Designing a minibinder against a fungal CoA-binding domain-containing protein

The target is a CoA-binding domain-containing protein from Fungi incertae sedis.

Target sequence: MASQTALLIREFFSSAEQKFAVVGASADRKKFGNLVLRWYQANGYPAVIAVNPKETTIESLPSVANLSSLPGKPSDYHVSIITPPTITQSVLEEAHKNGIRRVWLQPGAESPAALEYANSNGIKIIAGGPCVLENGIPSAQL

Starting binder sequence: ETLEEILKKYGYDIKQVKRLIKIKKKRIGDGEVSKELDEAKEEIKKMKDKSPEEKQDLIWELLF

All structures and effects on binding described here were computed, and none was measured.

The first variant, I23->T/R27->W/D57->T/W60->V, was computed to be unfavorable, so the starting design remained the reference. The binder's W60 had covered target residues I82 to P85, G108 and A109, whereas valine reached only P84. T57 lost the hydrogen bond to target T86, and T23 lost contact with target C131. W27 spread onto target R38 and W39 but gave up a hydrogen bond to the L133 backbone. Shrinking W60 plausibly mattered, although the mutations were not separated.

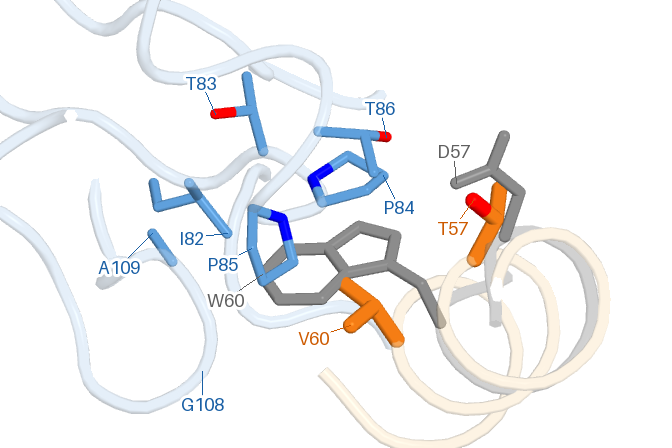
W60->V and D57->T beside target I82 to T86, G108 and A109, with old side chains gray, new ones orange and target residues blue. The close-ups each come from a single predicted structure, whose polar contacts are dashed; only those that persist from model to model count as bonds in the text.

Q16->M, in the binder's second helix, was computed to be neutral and was not kept. Glutamine had rested on target P107 and hydrogen-bonded to the G108 backbone, while methionine simply lay against both. Nonpolar contact from a flexible side chain of similar size apparently made up for the bond.

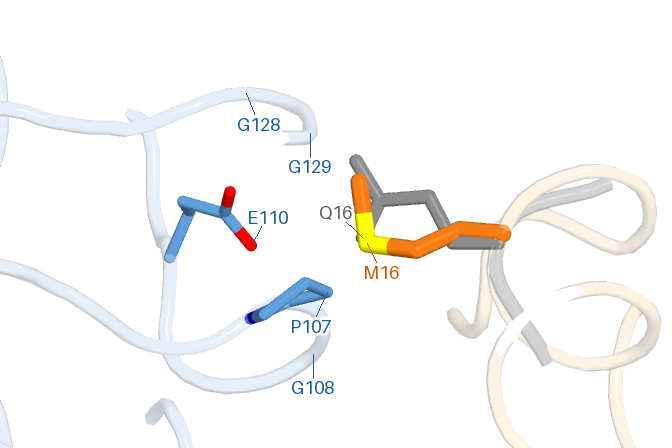
Q16->M with target P107, G108, E110, G128 and G129.

L20->W/E32->D/W60->T was computed to be strongly unfavorable. At binder position 20, tryptophan kept leucine's contacts with target F32 and P107 and added Q106, while the shorter D32 lost a faint contact with target K30. Threonine at 60 touched only target P84, suggesting again that a small side chain cannot cover this broad patch.

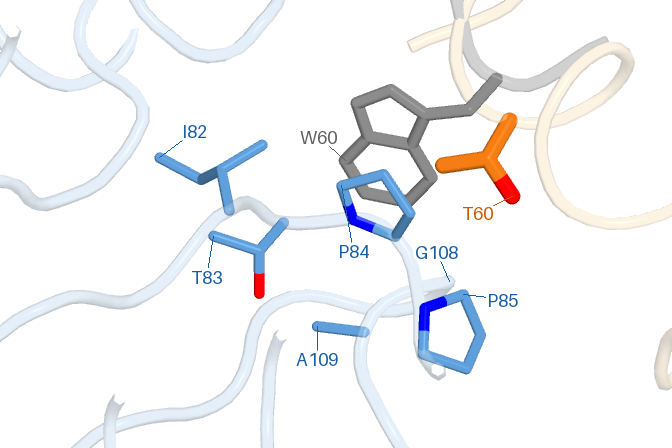
W60->T with target I82 to P85, G108 and A109.

The single mutation Q16->Y was computed to be unfavorable. Tyrosine stayed on target P107, extended to E110, G128 and G129, and hydrogen-bonded to the backbone of G128 instead of G108. Elsewhere, binder E36 lost its salt bridge to target K31. The contacts do not clearly explain the result, but touching more of the target was evidently not enough.

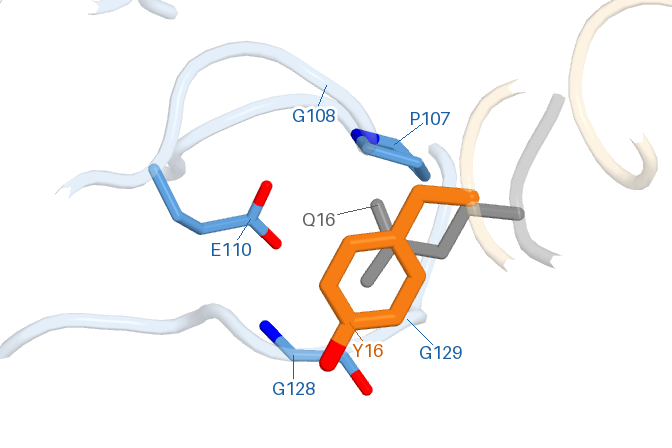
Q16->Y with target P107, G108, E110, G128 and G129.

E36->L, in the third helix, was computed to be favorable and became the reference. Glutamate had formed a salt bridge with target K31. Leucine lay against target K30 instead, and binder E61 took over the pairing with K31. Lysine has a long hydrocarbon stem beneath its charge, so the binder may have gained a nonpolar contact while still satisfying K31.

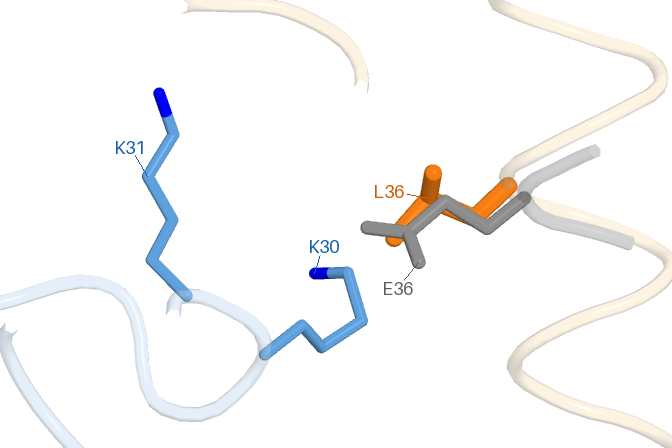
E36->L with target K30 and K31.

K15->E/D57->V/F64->I was computed to be favorable and was carried forward. In the fourth helix, V57 traded aspartate's hydrogen bond with target T86 for contact with the nonpolar P84 and I87. At the binder's C terminus, I64 retained the backbone hydrogen bond to target F32 and also settled against that residue. Position 15 had no lasting contact before or after. The added hydrophobic packing is a likely cause, though no single mutation can be credited.

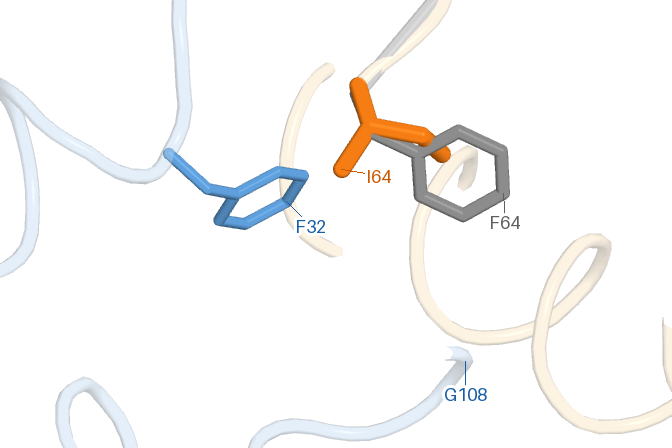
F64->I with target F32 and G108.

Introducing three aromatic residues, I23->W/K24->W/R27->Y, was computed to be unfavorable. W23 reached target P107 but left E134. Binder K24 and R27 had donated hydrogen bonds to the backbones of target K30 and L133, respectively, and both bonds disappeared. The rings all touched target F32, but probably could not replace long, flexible side chains that both pack and bond.

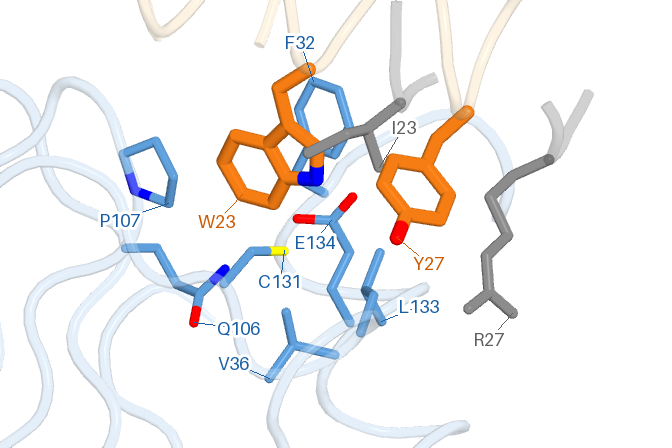
I23->W and R27->Y among target residues including F32, P107, C131, L133 and E134.

For Q16->R/R27->W/W60->L, the computed effect was strongly unfavorable. R16 gained a salt bridge with target E110 but lost a hydrogen bond to the target backbone, and W27 again lacked the bond to target L133. L60 touched only target P85 and G108, suggesting that hydrophobicity without the breadth of tryptophan was insufficient.

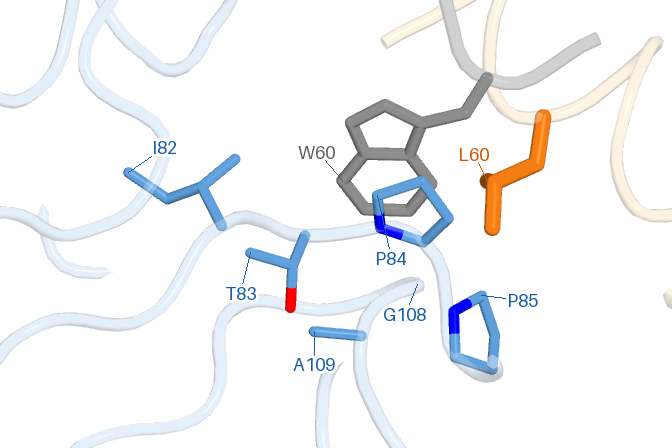
W60->L with target I82 to P85, G108 and A109.

Y12->D/Q56->L/W60->H was also computed to be strongly unfavorable. Binder Y12 and Q56 had both rested on target P85, and Q56 had also bonded to the T86 backbone. D12 made no stable contact, and L56 only grazed P85. H60 kept target I82 to P84 and bonded to the T83 backbone, but lost P85, G108 and A109. Together, the mutations largely uncovered P85, a plausible source of the penalty.

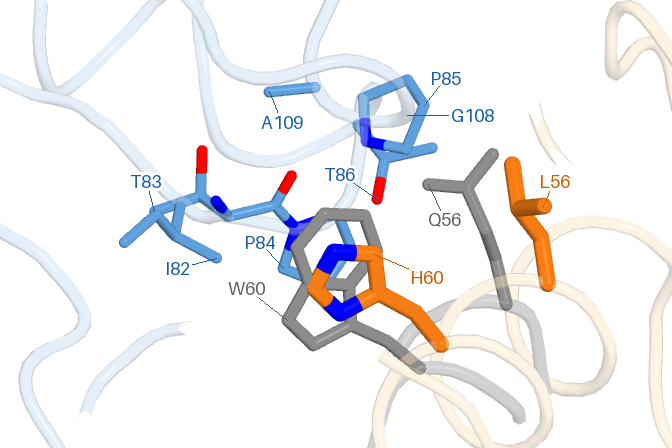
W60->H and Q56->L with target I82 to T86, G108 and A109.

Y12->F/R19->W/K55->M/E61->N was computed to be favorable and became the new reference. W19 gave up arginine's salt bridge to target E134, but lay against E134 and P107 while preserving the hydrogen bond to the G129 backbone. Tryptophan can do both because its broad ring carries an NH donor. N61 kept its backbone hydrogen bond to target K31 without the salt bridge, F12 only brushed target P85, and position 55 stayed out of the interface. Binder D13 now sat near the like-charged target E110. W19 offers the most evident explanation for the gain, but it was not tested alone.

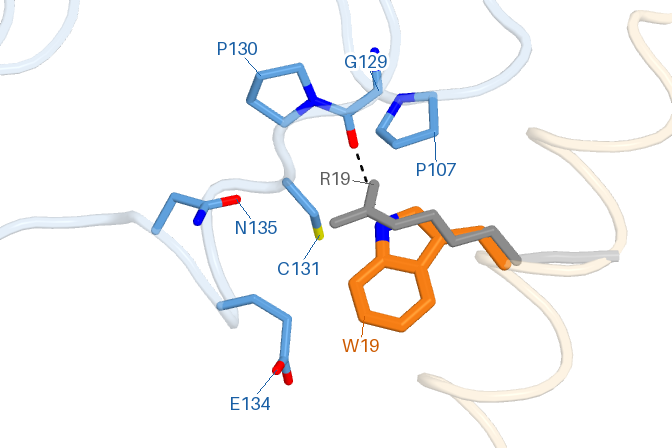
R19->W with target P107, G129, P130, C131, E134 and N135.

The conservative-looking L20->M/K24->R/E32->D/N61->D was computed to be strongly unfavorable. M20, R24 and D61 reproduced the previous contacts. Binder E32 had formed a salt bridge with target K30 in the reference, which the shorter aspartate failed to keep, and binder R27 slipped off target L35. These losses may have contributed, but hardly explain so large an effect.

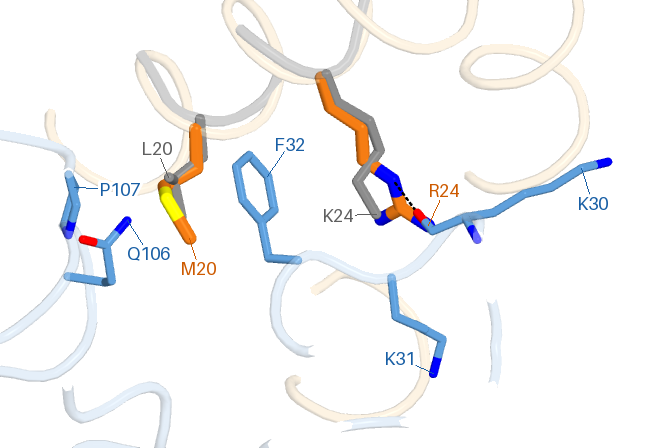
L20->M and K24->R with target K30, K31, F32, Q106 and P107.

Shortening three side chains with L20->T/I28->A/E32->D was computed to be unfavorable. T20 still touched target F32 but exchanged packing on P107 for a hydrogen bond to its backbone. Binder I28 and E32 had held target K30 through packing and charge, and neither replacement engaged it. Releasing that lysine probably accounted for part of the cost.

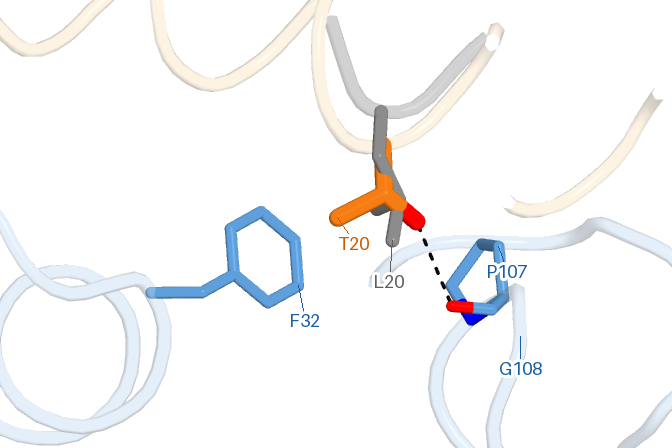
L20->T with target F32, P107 and G108.

Q16->D/L20->F/R27->K/Q56->E was computed to be strongly unfavorable. D16 lost target P107 and G108, K27 lost target L35 and L133, and binder W19 no longer bonded to target G129. F20 kept leucine's partners, while E56 added contact with target P84 and another hydrogen bond to T86. The losses along the second helix seem to have outweighed these additions.

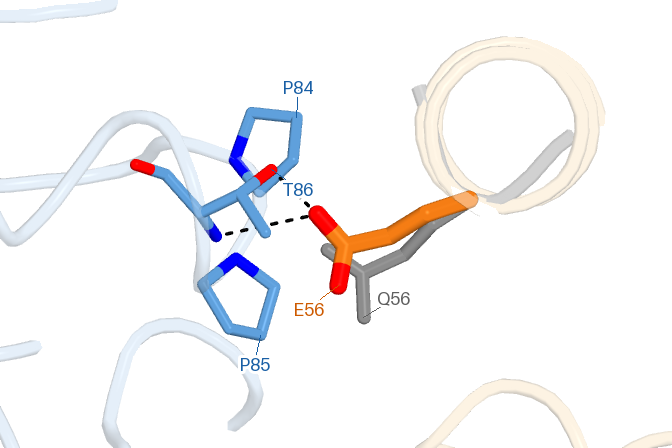
Q56->E with target P84, P85 and T86.

With Q16->L/R27->K/L36->Y/W60->F, the computed outcome was again strongly unfavorable. L16 and K27 retained their packing but lost the hydrogen bonds to the backbones of target G108 and L133, while Y36 lay against target K30 and K31. F60 covered target I82 to P85 but missed G108 and A109, suggesting that tryptophan's fused rings were needed to span both loops.

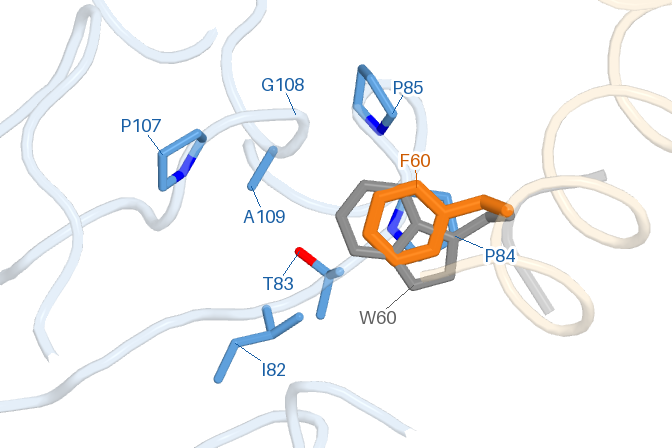
W60->F with target I82 to P85 and P107 to A109.

Q16->R/L20->H/N61->S was computed to be strongly unfavorable. R16 paired with target E110 and bonded to the G128 backbone, H20 added a bond to the target P107 backbone, and S61 kept the backbone link to target K31. Binder W19, however, shifted from target G129 and E134 toward F32 and C131. That shift, or the cost of burying a polar histidine, may have outweighed the new bonds.

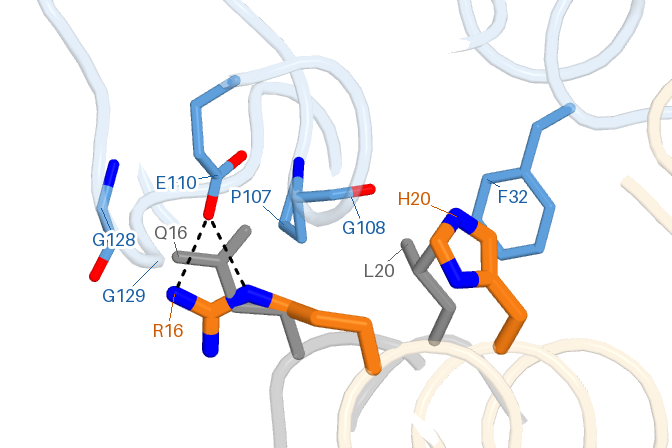
Q16->R and L20->H with target F32, P107, G108, E110, G128 and G129.

I23->G alone was computed to be strongly unfavorable. Isoleucine had nestled among target F32, C131, L133 and E134, whereas glycine scarcely reached F32. Binder W19 and K24 also lost their hydrogen bonds to the target backbone. Glycine probably left a cavity, and may have loosened the helix as well.

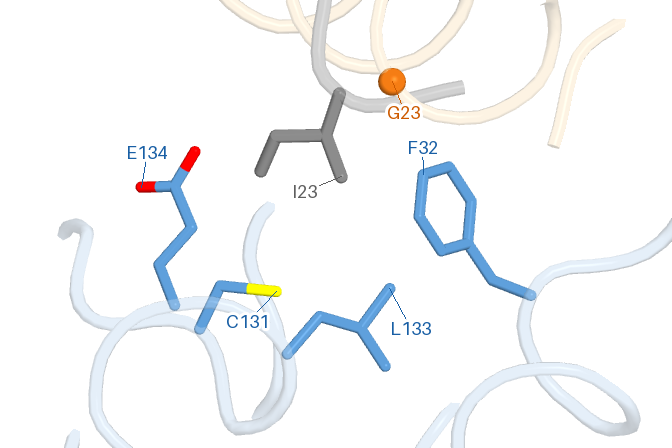
I23->G with target F32, C131, L133 and E134.

The best design was therefore the reference carrying Y12->F/K15->E/R19->W/E36->L/K55->M/D57->V/E61->N/F64->I. Its predicted binding was much more favorable than that of the start, and its interface was modelled with confidence.

Final binder sequence: ETLEEILKKYGFDIEQVKWLIKIKKKRIGDGEVSKLLDEAKEEIKKMKDKSPEEMQVLIWNLLI

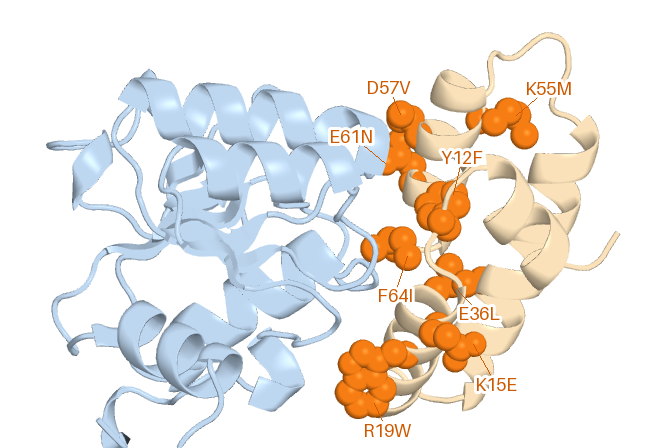
The final complex, with the target pale blue, the binder pale orange and side chains that differ from the start as orange spheres.

For this target, the predictions favored hydrophobic packing from the binder's second and fourth helices, supported by hydrogen bonds to the target backbone. Binder position 23 needed a nonpolar side chain such as isoleucine between target F32, C131 and L133, and position 60 favored tryptophan spanning target I82 to P85, G108 and A109. Leucine at 20 suited target F32 and P107. Long donors at 24 and 27 reached the backbones of target K30 and L133, while binder I28 and E32 held K30 itself. Position 16 accepted glutamine or methionine. Leucine at 36 helped on its own, and W19, V57 and I64 belonged to favorable combinations.

The predictions argued against glycine at 23 and tyrosine at 16. They also disfavored shrinking W60, replacing L20 or R27, and shortening E32, although those mutations were seen only alongside others. Extra salt bridges or hydrogen bonds did not rescue variants that gave up established packing.